Biochemist: The target is a DUF1805 domain-containing protein, and its surface mixes greasy side chains with charged ones. How does a nanobody bury the first kind without leaving the second short of water or partners?

The target sequence is: MVVYVSLSIIVVKLIKQEGKKFFGIKVDLGNAPLLIIKGESGYVMCGYLNINVAEKLGDIAAMVRGVKTIDEILDKEIYAVTSKAKELGIREGMKVHEILKLL

The starting nanobody is: QVQLVESGGGLVQAGGSLRLSCAASGFTSNDYLAYWYRQAPGKEREWVAAIGSSGSTTRYADSVKGRFTISRDNAKNTVYLQMNSLKPEDTAVYYCNVLARDSSGKLVQYWGQGTQVTVSA

Predicted starting complex, target first:
């Protein structure tokens, strides 16, 4: 009998919103999860990722904090944004589900 | 005091074109996200297109890519949807939607009343 315990370390979840597909990614790093929602051209990051690096790379990125699951990200308020995300009108305080289609 | 008014809808034959306009008034700046949505009878409202505050970045639903173009003229505070190669399945009420900060700085969604687009076979 093979036990699939290792499958709990990495989760990829398909998120469909208004005819578009997004991928939620959760990696169990031990003390807290690494969490991302990746869209076609941009992404939402958790605090493990460095938004200053995303800014230097020219990414369309927004950061949330205080999340433990992929689903929690959707209702979280954006804490920080890159300048490319600002060009789309994405701002701190917006909820992720309101702007997901721009990513 | 904020208002969104859509116009430009009508009856058109398949393969035809229409240009929708959304006149935005009562906003203190052009710093807002704009969207087009549509709703066919008996169906859920679906997102169609999005445009960023500068007008340089756009997004489209897969069903309209290559046929529809969203644009905006910030001097006129107006958002447009150019619809080409129209199909009967594009028949719907089209709504303008804006996500913007109100006078207190709170993020608010605003909706227009909608404009009917009918595409005959």

Structural biologist: All the structures and binding effects here are computed, and none are measured. Numbering runs sequentially along each chain, with no antibody scheme. Each variant is compared with the template, the best design up to that point. Changes are always in the nanobody, which starts without a reliable pose.

Biochemist: Then D31, in CDR1, has no known partner. Is D31N worth pursuing for binding?

Structural biologist: No, it is predicted to bind worse. The charge is gone, but without a dependable pose, contacts can't explain the result.

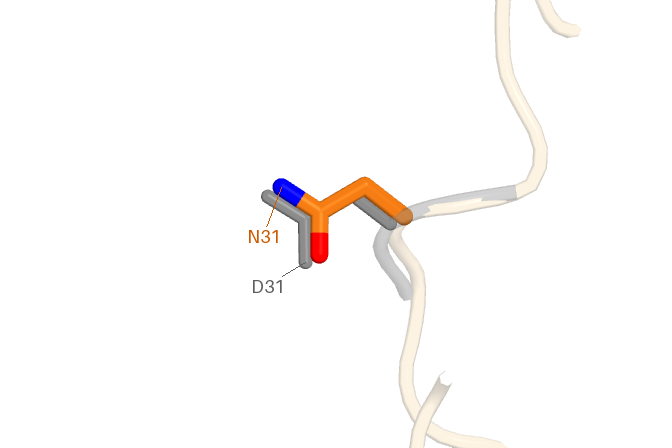
D31N, with the old binder laid onto the new pose and no target residue near enough to draw; close-ups show old side chains gray, new ones orange and target residues blue. Each close-up shows one of several predicted models, with close polar atoms joined by dashes; the text goes by what most predictions agree on, which may be fewer bonds.

Biochemist: S54 in CDR2 has no assigned contacts either. Does S54H tighten or loosen binding?

Structural biologist: Seemingly neither, as modelled. The pose remains uncertain, and the template stays.

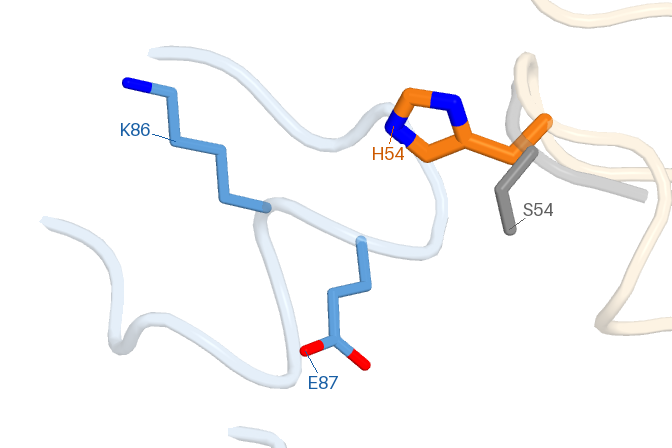
S54H beside target K86 and E87.

Biochemist: How should R59M, at another unplaced CDR2 residue, rank against the template?

Structural biologist: Below it in predicted binding. Methionine keeps a long chain without the charge, but no trustworthy pose shows why that matters.

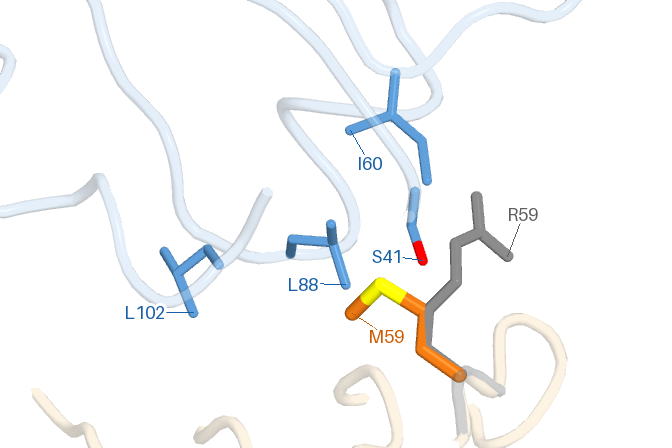
R59M, old binder laid onto the new pose, with target S41, I60, L88 and L102.

Biochemist: Y35K/G52N/R59N spans CDR1 and CDR2, again without known contacts. Is it worth pursuing?

Structural biologist: No, it is expected to bind worse. The pose is still unresolved, and no single change can be blamed.

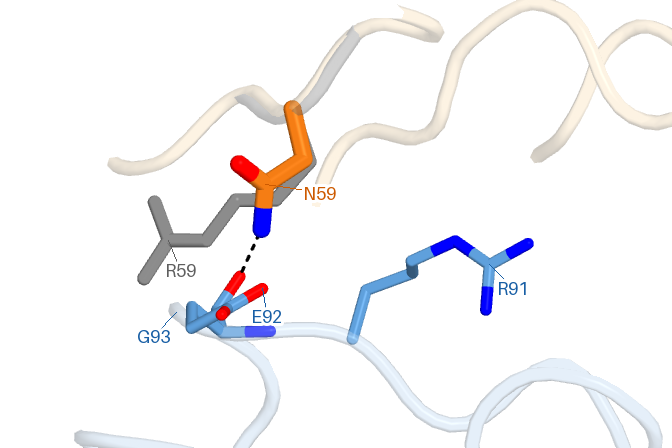
R59N, old binder laid onto the new pose, with target R91, E92 and G93.

Biochemist: L107 in CDR3 also lacks a defined partner. Does L107E tighten or loosen binding?

Structural biologist: It tightens it, going by the prediction, and becomes the template. A credible pose appears, with E107 forming a salt bridge to target R91 and resting against M94. Pairing with that loop arginine probably helps locate the nanobody.

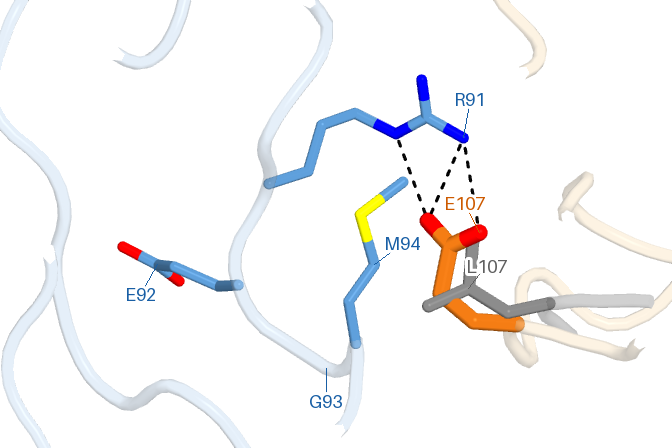
L107E with target R91, E92, G93 and M94.

Biochemist: Now Y35 hydrogen-bonds to the backbone of target E98, G52 grazes L88 and L102, and T57 leans on L88. Where does Y35F/G52D/T57Q rank?

Structural biologist: Far below the template in predicted binding, with no reliable pose. Losing the tyrosine hydroxyl or putting a charge beside leucines could each hurt, but the effects aren't separated.

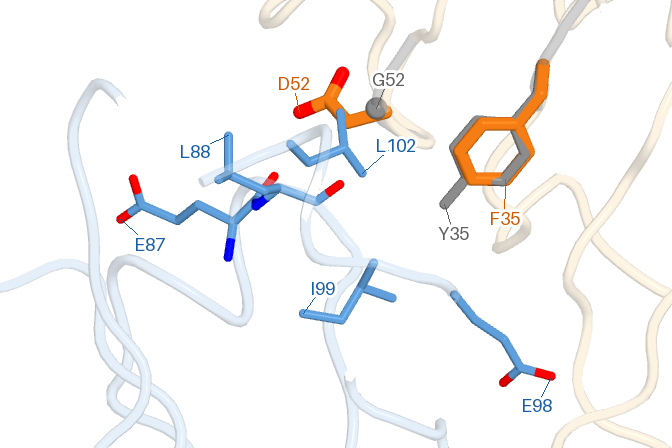
Y35F and G52D, laid onto the earlier pose, with target E87, L88, E98, I99 and L102.

Biochemist: L33, in CDR1, sits against target G89, M94, I99 and L102. T57 touches L88, and Q109 in CDR3 lies against E98 and hydrogen-bonds to it. Is L33R/T57S/Q109F worth pursuing?

Structural biologist: No, modelled binding is much worse, and the pose becomes doubtful. Arginine seems ill suited to that greasy patch, though phenylalanine also gives up a hydrogen bond.

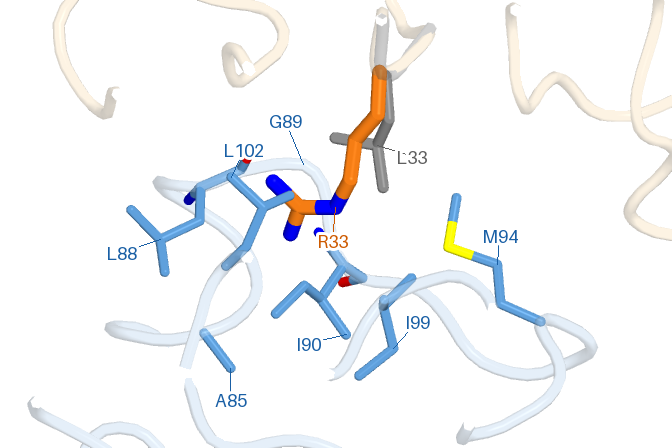
L33R, laid onto the earlier pose, with target residues including G89, M94, I99 and L102.

Biochemist: R59 hydrogen-bonds to target S41 and lies along L102. Does R59I tighten or loosen binding?

Structural biologist: It loosens it greatly in the prediction, leaving no convincing pose. Isoleucine can't make that hydrogen bond, which this particular arrangement may need.

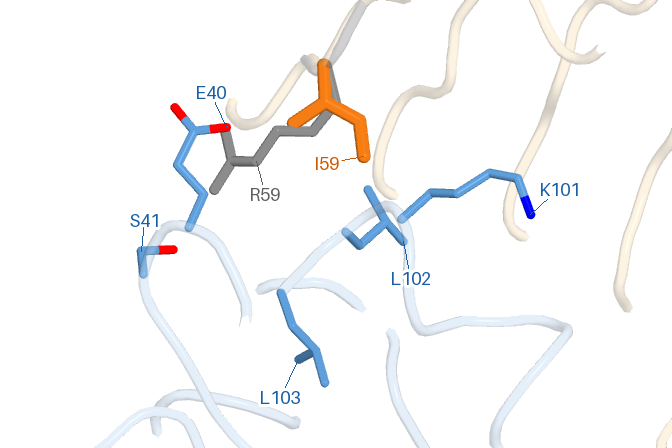
R59I, laid onto the earlier pose, with target E40, S41, K101, L102 and L103.

Biochemist: Back to L33, amid target G89, M94, I99 and L102. How does L33Y rank?

Structural biologist: Far below the template in computed binding. The nanobody can no longer be placed with confidence, perhaps because the ring is too bulky there.

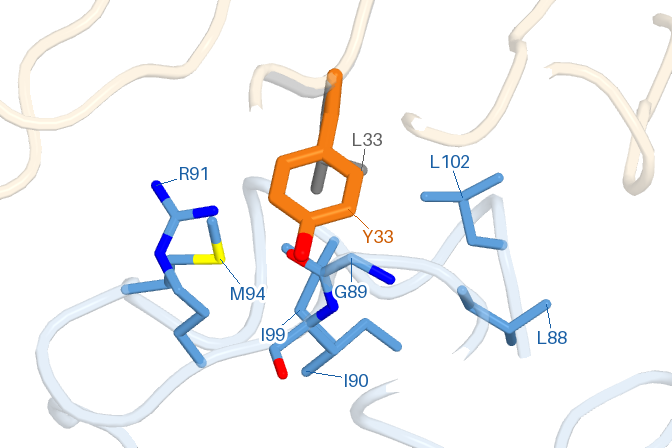
L33Y, laid onto the earlier pose, with target residues including G89, M94, I99 and L102.

Biochemist: Is L33A, at the same leucine, worth pursuing?

Structural biologist: Yes, it is predicted to bind far better, and it is the new template. The pose shifts, bringing A33 against target L88. Y35 trades its hydrogen bond to the E98 backbone for one to the L88 backbone and meets L102. The S53 backbone bonds to that of target E87, while D31 lets go of R91. A small side chain probably lets CDR1 and CDR2 settle against the helix carrying E87 and L88.

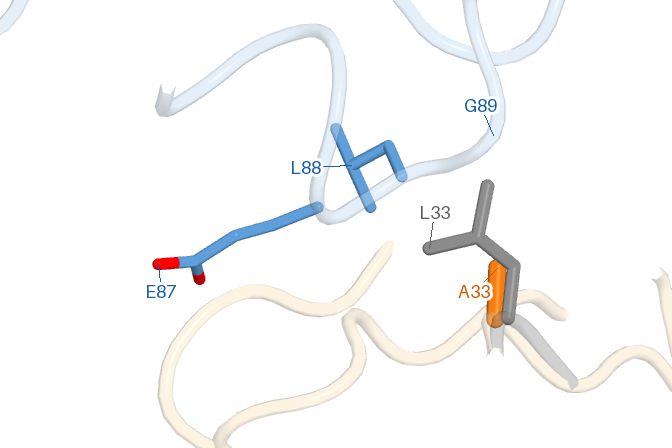
L33A, old binder laid onto the new pose, with target E87, L88 and G89.

Biochemist: Besides those Y35 contacts, A50 in CDR2 brushes target L102 and S54 hydrogen-bonds to E87. Does Y35R/A50T/S54G tighten or loosen binding?

Structural biologist: It loosens it sharply, as modelled, and no dependable pose remains. Replacing the ring, crowding L102 and removing the serine hydroxyl might all contribute.

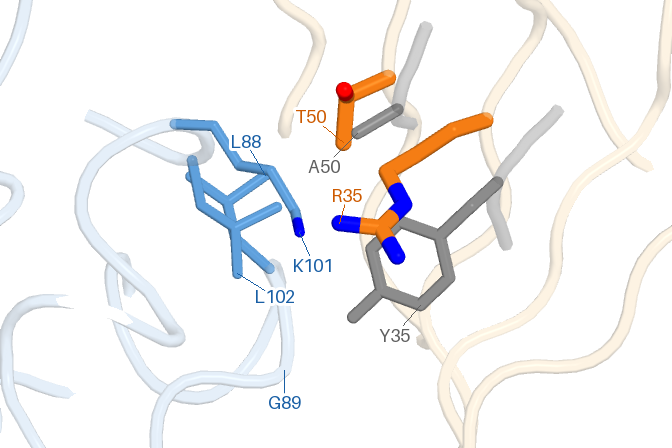
Y35R and A50T with target L88, G89, K101 and L102.

Biochemist: S53 bonds to target E87 through its backbone, T57 touches L88, and V108 in CDR3 has no lasting contact. Where does S53G/T57I/V108Q rank?

Structural biologist: Above the template in predicted binding, so all three changes carry forward. G53 keeps the backbone bond, and Q108 still has no steady partner. I57 reaches target I60, K84, E87 and L88. The S54 backbone gains a bond to E87, R59 leaves S41 and meets L88, and E107 loses some packing against R91. Isoleucine's broader nonpolar contact is a plausible cause, but it isn't isolated.

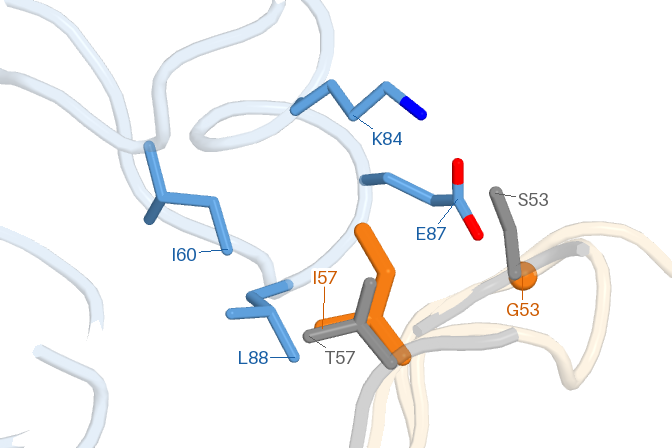
T57I and S53G with target I60, K84, E87 and L88.

Biochemist: So A33 touches target L88, I57 covers that patch, and Q109 now has no steady contact. Is A33T/I57S/Q109F worth pursuing?

Structural biologist: No, it is expected to bind much worse. T33 bonds to the E87 backbone and touches L88 and G89, S57 bonds to E87 and touches L88, and F109 meets M94. But position 57 loses I60 and K84, and the G53 and S54 backbones release E87. The new bonds apparently don't repay those losses.

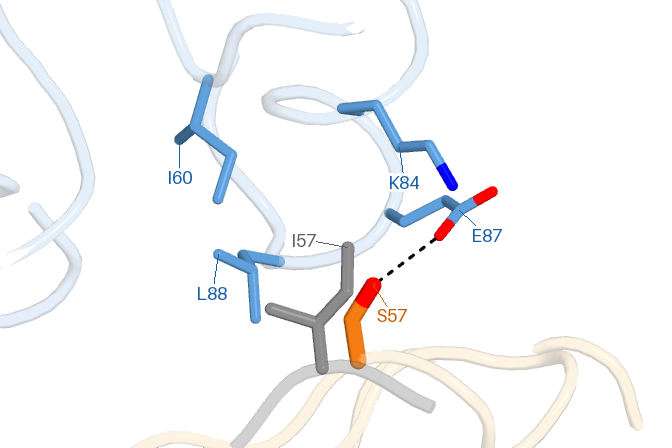
I57S with target I60, K84, E87 and L88.

Biochemist: With A33 resting on target L88, does A33L alone tighten or loosen binding?

Structural biologist: It loosens it greatly, by the look of the model. The pose shifts, with L33 against G89, M94 and L102. D31 returns to R91 and Y35 to E98, while the bonds from Y35 to L88 and from the G53 and S54 backbones to E87 vanish. Leucine touches more, yet seems to hold the nanobody out of its better position.

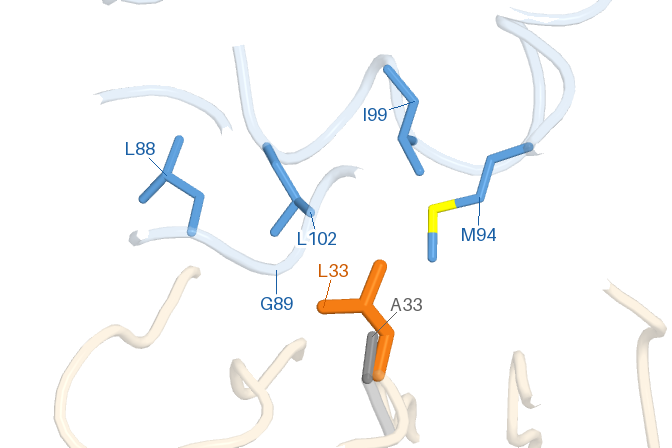
A33L, old binder laid onto the new pose, with target L88, G89, M94, I99 and L102.

Biochemist: G52 only skims target E87 and L88. How does G52W rank?

Structural biologist: Far below the template in predicted binding, without a credible pose. There is probably no room for an indole so near the helix.

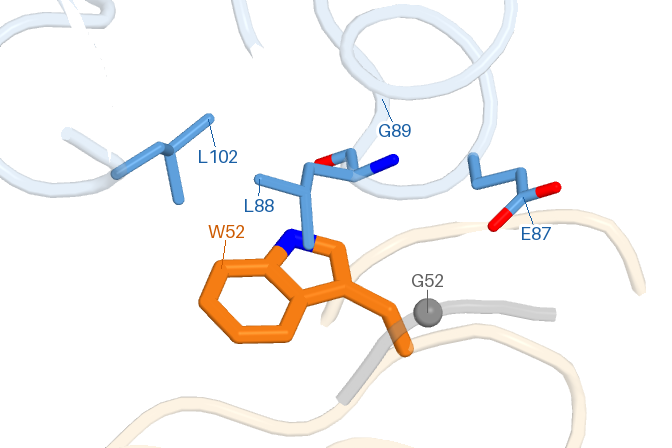
G52W with target E87, L88, G89 and L102.

Biochemist: A33 touches target L88, S56 in CDR2 grazes E87, and I57 spans I60, K84, E87 and L88. Is A33I/S56D/I57V worth pursuing?

Structural biologist: No, computed binding is much worse. I33 and V57 both touch E87 and L88, but V57 misses I60 and K84, and D56 finds no stable partner. The G53 and S54 backbone bonds go again, as does the Y35 contact with L102. Bulk at 33, shorter reach at 57 or an acid near E87 could be responsible.

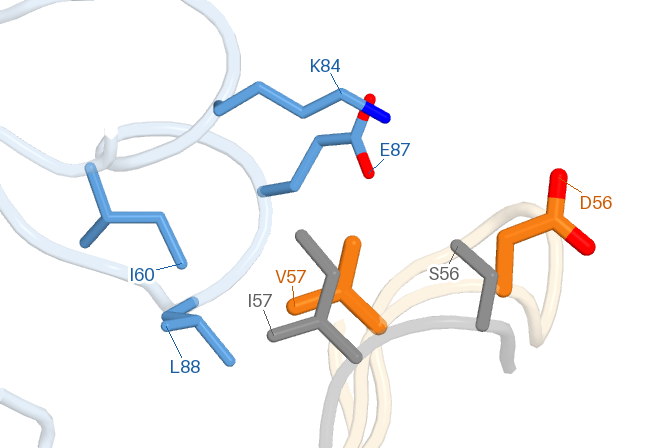
I57V and S56D with target I60, K84, E87 and L88.

Biochemist: R59 now lies against target L88 and L102 and bonds to the L102 backbone. Does R59I tighten or loosen binding on this template?

Structural biologist: Seemingly neither in the prediction, so arginine stays. Isoleucine loses the hydrogen bond but still touches both leucines. In the framework, D62 nears target E40 while K65 leaves K20, exchanging one like-charge pairing for another. Nonpolar contact appears sufficient in this pose, unlike the earlier one.

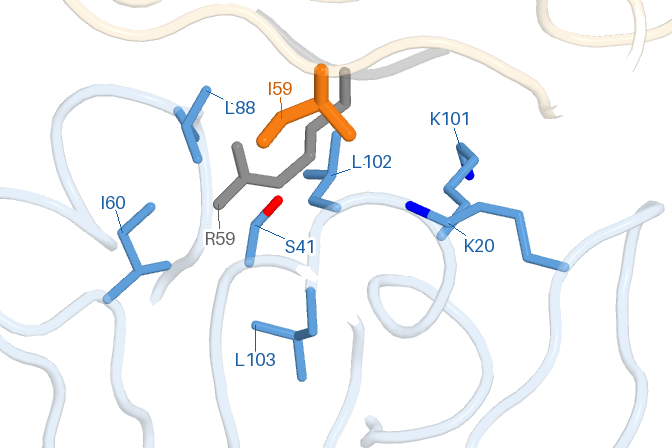
R59I with target residues including S41, L88 and L102.

Biochemist: E107 holds its salt bridge to target R91. Where does E107L rank?

Structural biologist: Below the template in predicted binding. Leucine touches R91 but can't pair with its charge. In CDR3, L99 loses contact with R91 and R101 comes near it, positive against positive. This reversal supports a real role for the acid in the modelled interface.

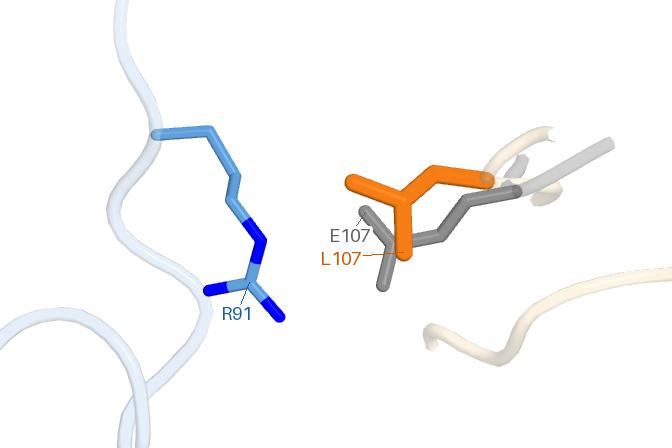
E107L with target R91.

Biochemist: Which design comes out best overall?

Structural biologist: The one carrying L33A/S53G/T57I/L107E/V108Q, which has a confident modelled interface and far better predicted binding than the start.

Its sequence is: QVQLVESGGGLVQAGGSLRLSCAASGFTSNDYAAYWYRQAPGKEREWVAAIGGSGSITRYADSVKGRFTISRDNAKNTVYLQMNSLKPEDTAVYYCNVLARDSSGKEQQYWGQGTQVTVSA

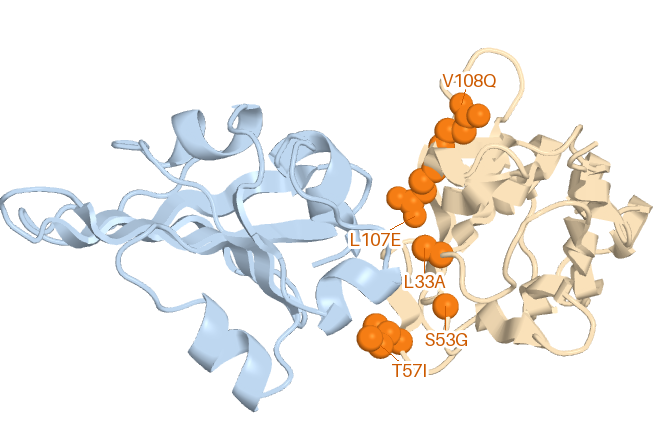
The final complex, target pale blue and binder pale orange, with side chains that differ from the start as orange spheres.

Biochemist: What does this target want from a binder?

Structural biologist: The predictions favor a close fit around target E87, L88 and L102, with an acid at binder position 107 facing R91. The clearest evidence, from single changes, supports that glutamate, alanine at 33 and glycine rather than tryptophan at 52. Isoleucine at 57, tyrosine at 35 and serine at 54 look useful, though the evidence is less direct. Position 59 accepts arginine or isoleucine against the leucines in this pose.

The binder's L99 adds contact with target G89 and R91. Its untested framework contributes too: W47 lies against target K20 and K101, Y60 and D62 bond to K20 and G19 respectively, and K65 pairs with E40.

The predictions argue against bulk at 33 or 52, against losing the charge at 107, and against combinations that pull the backbone at 53 and 54 away from E87, even when they add contacts elsewhere.